# Substitutions in a minibinder against an Acinetobacter lipoprotein

The starting design is an 81-residue minibinder with three helices, which lies across the strands and loops of a lipoprotein from Acinetobacter.

Target sequence: MKKILYYIFLSILIISCTSFNEENDVHEKVDLKKLSNELFSTYKYEVDTDRNKSSTQLIVIKINKENFSINDYNDVKNKLLSRKWDFVDSYDNYYNFCKTNNYSIDILNPIHDRHYTRDGDEVNFKSKDYWYFALYFNKLGVNNCMEYYGK

Starting design: NIEGLSPESKKKINEIAEFILFLKLGLLPFGSYKKNMEQAMEKIKKLKELIKKKDGKEFSMEEVEELVEEKLEELEAEEEQ

Predicted starting complex, target first:
């Protein structure tokens, strides 16, 4: 706990007035593994990360830029929009999509050695040779999605 | 120790611990790290109130944080396997 408390105190001092709704039951479920296959099966992709816990799931796909263009990104974006995902933000080649407060897809096309979120946080990635796609679920909610829908 | 807590309190402890685990592993490179840590703090504060409501126990913030840390250590051990 001292380590967790230390990290928490080193983060932000601003007491946010944001009220996160506690949702013990996610009303709408998205099968992220199935979606990943539907979005990427026609591309030469790799699974960079696949973590599945009881309340949190993350699948990170990477596709070499030699096999994935801006036009391919637009095709994936259109598939997401047709599946009722909302396009939330675009900043520094970092694209954010949401479906409910609990599901996000973040896409990075890294062209620089460092990329940042709109809020100034550095985005982690291993290589500029790849596009990265993070399909994410959290039962507690995803911050960007909760902010987007709470407006 | 979480063994005497309600199912609702145990479930919430696990949810918060899993979220913190993903932060520590660097699995959440997307989105604001600062906002994610604020969310963790807020959920720990709400957990204290949940335990009072569901279990009739008034833990200090430090004691609630220890409950979450104990679960987090368990999850971290599972990742090493």
């Amino acid at each position: 706990m001292k380590k967790i408390l230390y990290y928490i105190f080193l983060s932000i001092l601003i007491i946010s007035c944001t009220s996160f709704n506690e949702e013990n039951d996610v009303h709408e479920k998205v099968d992220l593994k199935k979606l990943s296959n539907e979005l990427f099966s026609t591309y030469k992709y790799e699974v960079d990360t696949d973590r599945n816990k009881s309340s949190t799931q993350l699948i990170v796909i990477k596709i070499n830029k030699e096999n994935f263009s801006i036009n391919d990104y637009n095709d994936v974006k259109n598939k997401l929009l047709s599946r009722k995902w909302d396009f939330v933000d675009s900043y520094d080649n970092y694209y954010n999509f949401c479906k409910t407060n609990n599901y996000s897809i973040d896409i990075l096309n890294p062209i620089h050695d460092r990329h940042y979120t709109r809020d100034g946080d550095e985005v982690n990635f291993k290589s500029k040779d790849y596009w990265y796609f993070a399909l994410y679920f959290n039962k507690l909610g995803v911050n960007n999605c909760m902010e987007y829908y709470g407006k | 120790n979480i063994e005497g807590l309600s199912p609702e309190s145990k479930k919430k402890i696990n949810e918060i611990a899993e979220f913190i685990l993903f932060l520590k592993l660097g699995l959440l490179p997307f989105g604001s790290y600062k906002k994610n840590m604020e969310q963790a703090m807020e959920k720990i504060k709400k957990l204290k109130e949940l335990i009072k409501k569901k279990d009739g126990k008034e833990f200090s913030m430090e004691e609630v944080e220890e409950l979450v840390e104990e679960k987090l250590e368990e999850l971290e051990a599972e990742e090493e396997q």

On the binder's first helix, Glu18 hydrogen-bonds to target Ser54 and Ser55, while Phe22 rests against target Arg51, Lys53, Thr56 and Leu58. The following loop crosses the target's strands, the second helix passes target Leu140 and Asn143, and the third forms salt bridges with target Arg51 and Lys53.

All structures and binding effects described here are computed predictions, not laboratory measurements. Each step makes one or more substitutions in the reference, the best design so far, and is compared with it.

## Step 1: F19S

Binder Phe19, in the first helix, leans on target Leu140. With serine here, the design scores far above the start and becomes the reference. Ser19 hydrogen-bonds to target Asn138, and the binder shifts, bringing its Glu18 against target Thr56. Either the new bond or the removal of a bulky ring could be responsible.

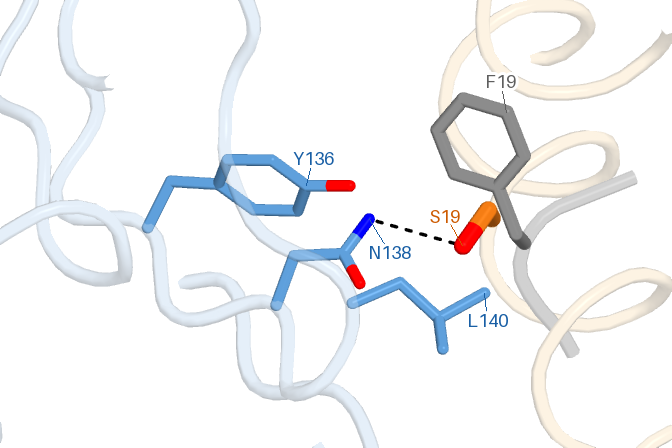
F19S, with the old side chain in gray, the new one in orange, and target Tyr136, Asn138 and Leu140 in blue. Throughout, dashed lines are the polar contacts of just the one model drawn; the text follows the consensus of the predictions, so the two can differ.

## Step 2: L28I + Y33E + N36Q

In the reference, binder Leu28 contacts target Asp106, Leu108 and Ala134. Binder Tyr33 meets target Asp121, and binder Asn36 bonds to the backbone of target Asn143. The modelled interaction gets stronger, and all three substitutions are carried forward.

The binder moves again, its Glu33 hydrogen-bonding to target Asn124 and its Gln36 to target Tyr136, while Ile28 only grazes target Leu58. The new polar contacts may outweigh the lost packing, but no single substitution can be credited.

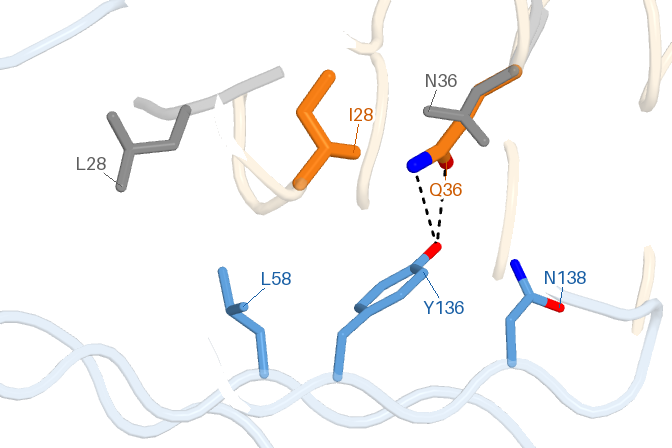
L28I and N36Q near target Leu58, Tyr136 and Asn138, with the old binder overlaid on the new pose.

## Step 3: K43E

Lys43, in the binder's second helix, lies against target Leu140. Glutamate makes a better predicted binder and joins the reference. It keeps that contact, while binder Lys12 now reaches the same leucine and binder Gln39 bonds to its backbone. Glu43 gains no salt bridge, so the benefit may come from removing the lysine.

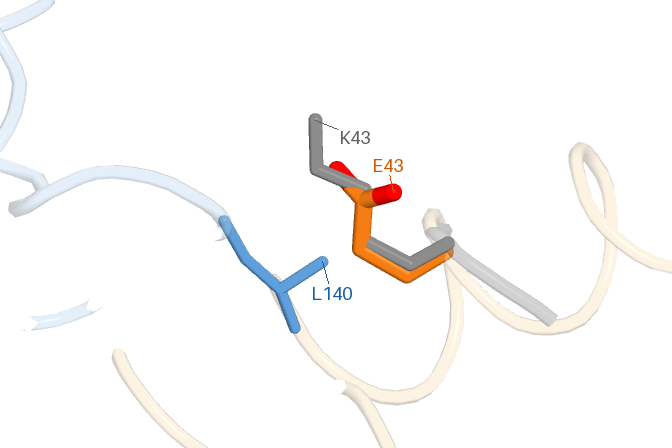
K43E beside target Leu140.

## Step 4: S19L

Leucine replaces binder Ser19, the hydrogen-bond partner of target Asn138. The variant scores about level with the reference, which keeps serine. Leu19 trades the bond for contact with target Leu140. The bond therefore seems dispensable, and the gain in step 1 probably owes more to removing the phenylalanine ring.

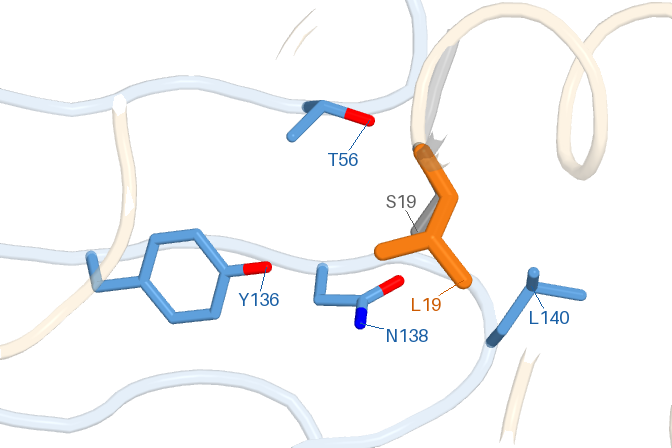
S19L in an overlay, with target Thr56, Tyr136, Asn138 and Leu140.

## Step 5: E43N

Binder Glu43, which touches target Leu140, becomes asparagine. The modelled interaction is essentially unchanged, and glutamate stays. Asn43 sits against target Phe20 instead. Since a neutral side chain serves as well, a negative charge appears unnecessary here.

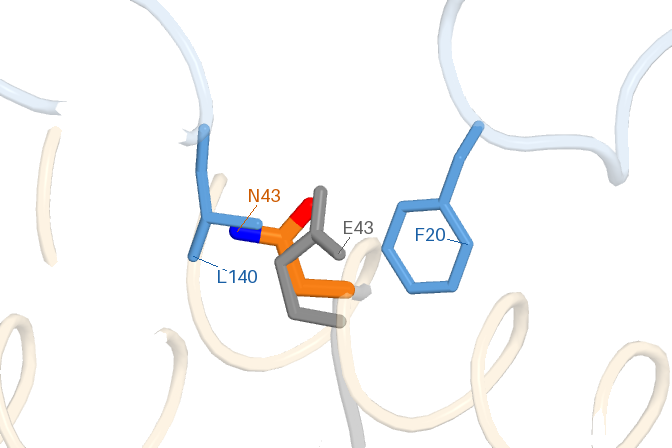
E43N with target Phe20 and Leu140.

## Step 6: N14S + E15A + Q39D

Binder Asn14 bonds to target Ser54, and binder Glu15 lies along target Ser55, Lys139 and Leu140. Binder Gln39 bonds to the backbone of target Leu140 and Gly141. The combination is a poorer predicted binder and is dropped.

Ser14 loses its predecessor's bond, Ala15 retains only target Leu140, and Asp39 bonds to target Asn143 instead. Each side chain is shorter, so lost reach is a plausible shared cause.

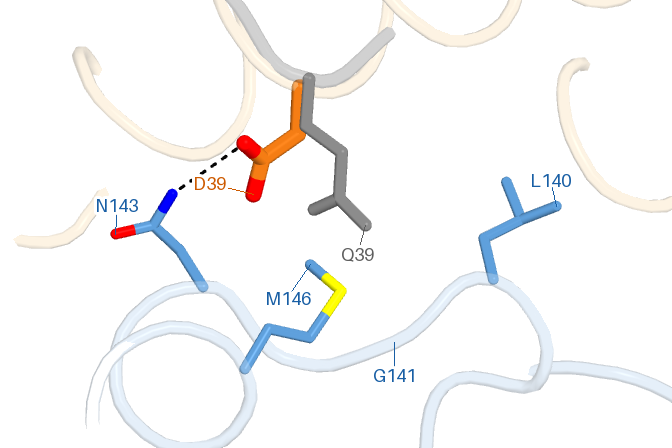
Q39D with target Leu140, Gly141, Asn143 and Met146.

## Step 7: F30G

Phe30, in the binder's loop, nestles among target Tyr94, Leu108, Val123, Tyr132 and Ala134, with its backbone bonded to that Tyr94. With glycine, the modelled interaction gets weaker, so phenylalanine remains. The binder shifts and its Gly30 backbone bonds to target Asp106, which probably cannot compensate for leaving a largely hydrophobic patch without its ring.

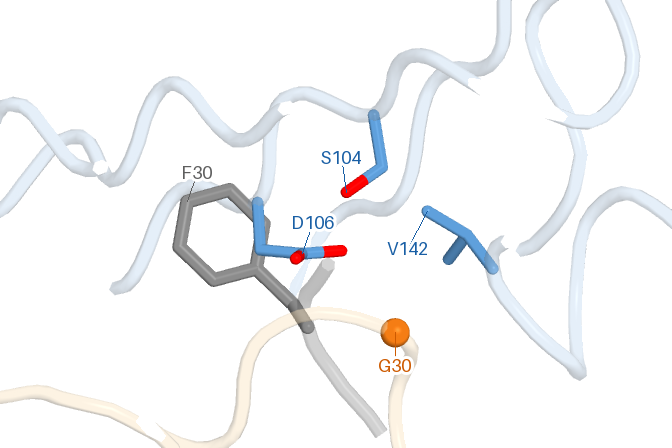
F30G in an overlay, with target Ser104, Asp106 and Val142.

## Step 8: E79Q

Glu79, in the binder's third helix, forms salt bridges with target Arg51 and Lys53. Its neutral counterpart scores about the same, and the reference stands. Gln79 merely brushes both partners, suggesting that these bridges add little, as is common when water competes for surface charges.

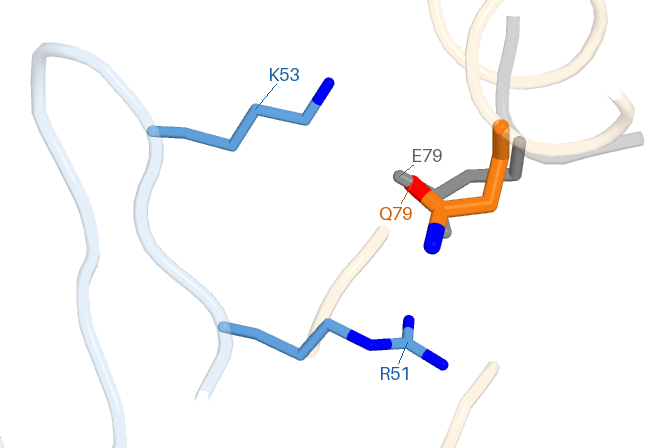
E79Q with target Arg51 and Lys53.

## Step 9: G31N

Binder Gly31 skims target Thr117 and the stretch from Asp121 to Asn124. Asparagine scores below the reference and is not kept. It makes only light contact with target Tyr94 and Thr117. Binder Phe30 switches its backbone bond from target Tyr94 to Asn124, and binder Glu33 loses its own bond to that asparagine. Accommodating a side chain seems to disturb the loop.

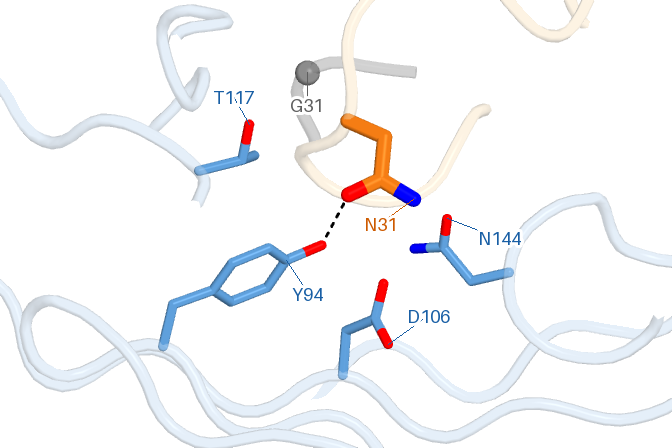
G31N in an overlay, with target Tyr94, Asp106, Thr117 and Asn144.

## Step 10: P29K

Binder Pro29 rests on target Tyr136. Lysine gives a poorer predicted binder, so proline stays. Lys29 lies against target Asn124 in a shifted pose, and binder Glu33 and Lys35 lose their bonds to target Asn124 and Asn144, respectively. Proline's rigidity may help hold the loop in register.

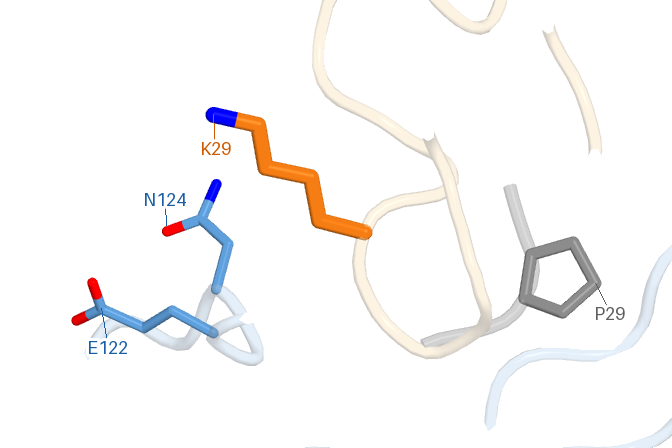
P29K in an overlay, with target Glu122 and Asn124.

## Step 11: L21R + L27F + K34L

Binder Leu21 grazes target Lys53, binder Leu27 contacts target Arg51 and Leu58, and binder Lys34 has no consistent partner. The modelled interaction gets much weaker, and the set is discarded.

Phe27 extends to target Thr49, Arg21 approaches target Arg51, and Leu34 makes only marginal contacts. The binder moves, breaking the salt bridge from its Glu78 to target Lys53. Charge repulsion and added bulk near target Arg51 could both contribute, but their effects cannot be separated.

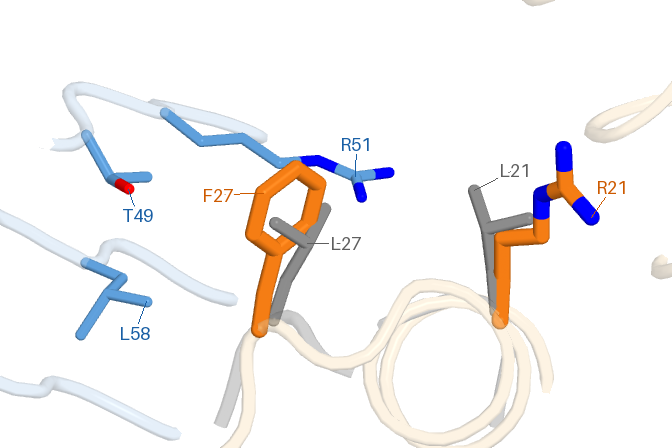
L27F and L21R in an overlay, with target Thr49, Arg51 and Leu58.

## Step 12: F30P

Proline replaces binder Phe30 in the patch around target Tyr94 and Tyr132. This variant scores below the reference and is set aside. The pose changes, and Pro30 meets target Tyr136 instead. Proline is compact and has no backbone NH to donate, so it probably cannot reproduce the phenylalanine's fit.

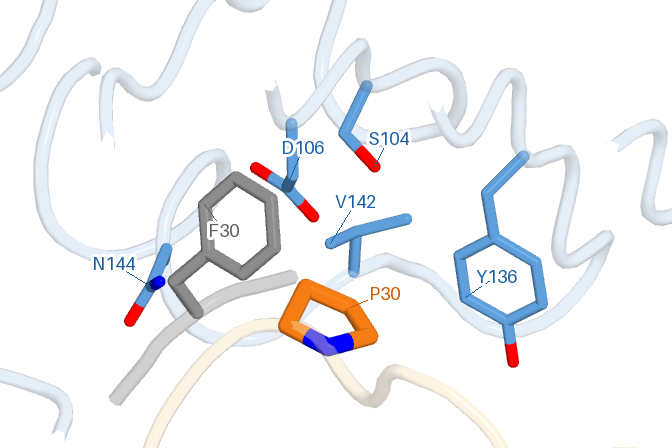
F30P in an overlay, with target Ser104, Asp106, Tyr136, Val142 and Asn144.

## Step 13: E15M

Binder Glu15 runs alongside target Ser55, Lys139 and Leu140. Methionine makes a comparable predicted binder, leaving the reference as it is. Met15 touches the same residues, which suggests that side-chain length matters more here than charge.

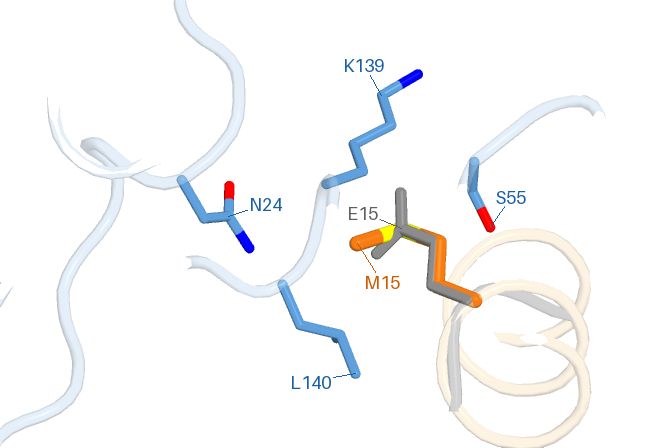
E15M in an overlay, with target Asn24, Ser55, Lys139 and Leu140.

## Step 14: E15Y + F30L + Q39Y

Binder Glu15 and Gln39 both engage the target loop containing Leu140, while binder Phe30 fills the patch around target Tyr94. Together the substitutions score far below the reference, and none is retained.

Tyr15 keeps the old partners, but Leu30 no longer reaches target Leu108 or Val123. Tyr39 gains contact with target Met146 and loses the bond to target Gly141. An underfilled patch and crowding at the target loop are both possible causes.

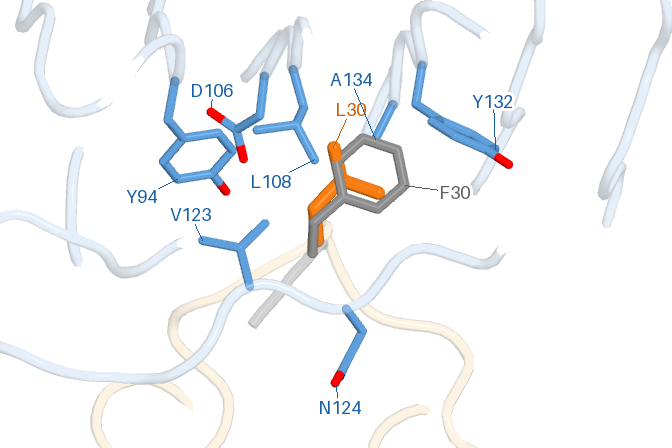
F30L with target Tyr94, Leu108, Val123, Asn124, Tyr132 and Ala134.

## Step 15: E18K + F22Y + L25D

Binder Glu18 hydrogen-bonds to the target backbone from Ser54 to Thr56 and to both serine side chains. Binder Phe22 covers the adjoining surface, including target Arg51, which binder Leu25 lightly touches. The result is a much poorer predicted binder and is rejected.

The variant cannot be placed reliably, so its contacts are unknown. Lysine cannot accept glutamate's hydrogen bonds and would bring positive charge near target Lys53, making E18K a suspect, although the other substitutions may matter too.

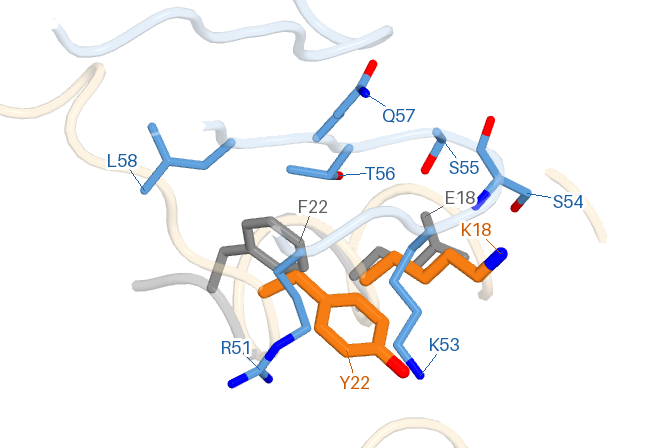
F22Y and E18K laid onto the earlier design's pose, with target Arg51 and Lys53 through Leu58.

## Step 16: K12H

Binder Lys12 leans against target Leu140. With histidine the modelled interaction holds about steady, and lysine is retained. His12 scarcely reaches the leucine, so this contact seems to contribute little.

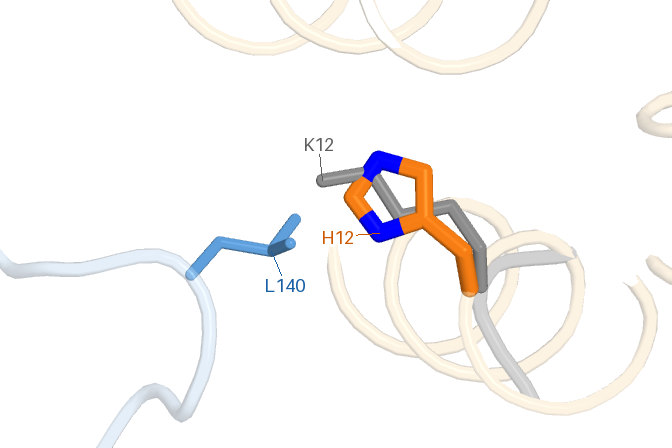
K12H beside target Leu140.

## Step 17: A77E

Ala77, in the binder's third helix, has no persistent target contact. Glutamate scores on a par with it and is not adopted. Glu77 also finds no partner, as expected for a position outside the interface.

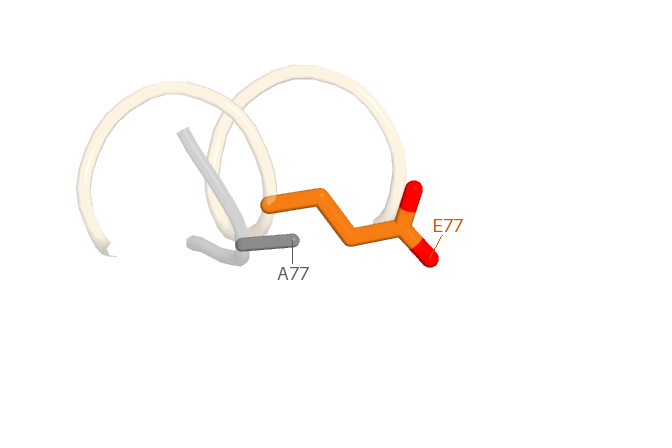
A77E, with no target residue close enough to be drawn.

## Step 18: L27V + P29M + F30N

In the binder's loop, Leu27 touches target Arg51 and Leu58, Pro29 meets target Tyr136, and Phe30 occupies the hydrophobic patch. The modelled interaction gets weaker, and the reference is unchanged.

In a shifted pose, Met29 takes over the patch, Asn30 only brushes target Tyr94, and Val27 keeps just target Leu58. The patch apparently accepts another nonpolar side chain, but this arrangement does not recover what the combination gives up.

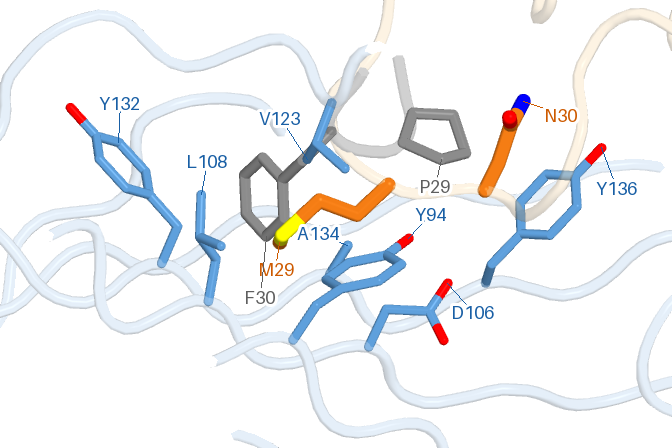
P29M and F30N with target Tyr94, Asp106, Leu108, Val123, Tyr132, Ala134 and Tyr136.

## Step 19: Q39Y

Binder Gln39 bonds to the backbone of target Leu140 and Gly141 and lies against target Asn143. Tyrosine alone scores below the reference and is not kept. It contacts target Leu140 and Met146 but loses the Gly141 bond, suggesting that an amide suits this backbone better. The decline is smaller than in step 14, so the other substitutions there probably add to the loss.

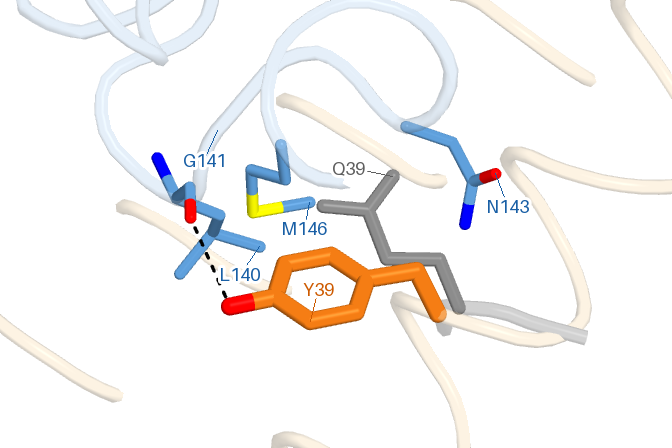
Q39Y with target Leu140, Gly141, Asn143 and Met146.

## F19S + L28I + Y33E + N36Q + K43E

The best design overall is the reference established in step 3. It scores far above the start, and its interface is predicted with confidence.

Final design: NIEGLSPESKKKINEIAESILFLKLGLIPFGSEKKQMEQAMEEIKKLKELIKKKDGKEFSMEEVEELVEEKLEELEAEEEQ

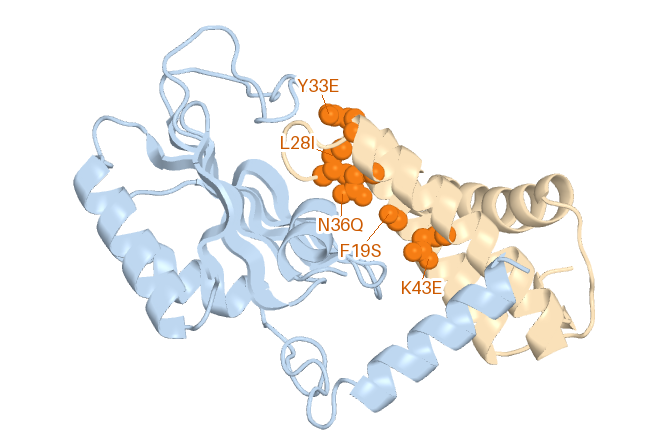
The final complex, with the target in pale blue, the binder in pale orange and side chains that differ from the start as orange spheres.

## What this target wants from a binder

The predictions favor a large hydrophobic side chain at binder position 30, with phenylalanine covering target Tyr94, Leu108, Val123, Tyr132 and Ala134. Binder Pro29 and Gly31 appear to position that ring. In the binder's second helix, glutamine at 39 suits the backbone of target Leu140 and Gly141, while Glu33 and Gln36 supply hydrogen bonds, though their benefit is seen only together with Ile28.

Binder Glu18 and Phe22 seem to form another anchor, offering an acceptor and an aromatic ring to the target segment from Arg51 to Leu58, but neither is tested alone. Binder position 19 accepts serine or leucine, and 43 accepts glutamate or asparagine. Positions 12, 15, 77 and 79 tolerate the single substitutions tried.

In the binder, the predictions disfavor phenylalanine at 19, lysine at 29 or 43, glycine or proline at 30, asparagine at 31 and tyrosine at 39. More tentatively, since the evidence comes from combined substitutions, they also argue against placing positive charge near target Arg51 and Lys53.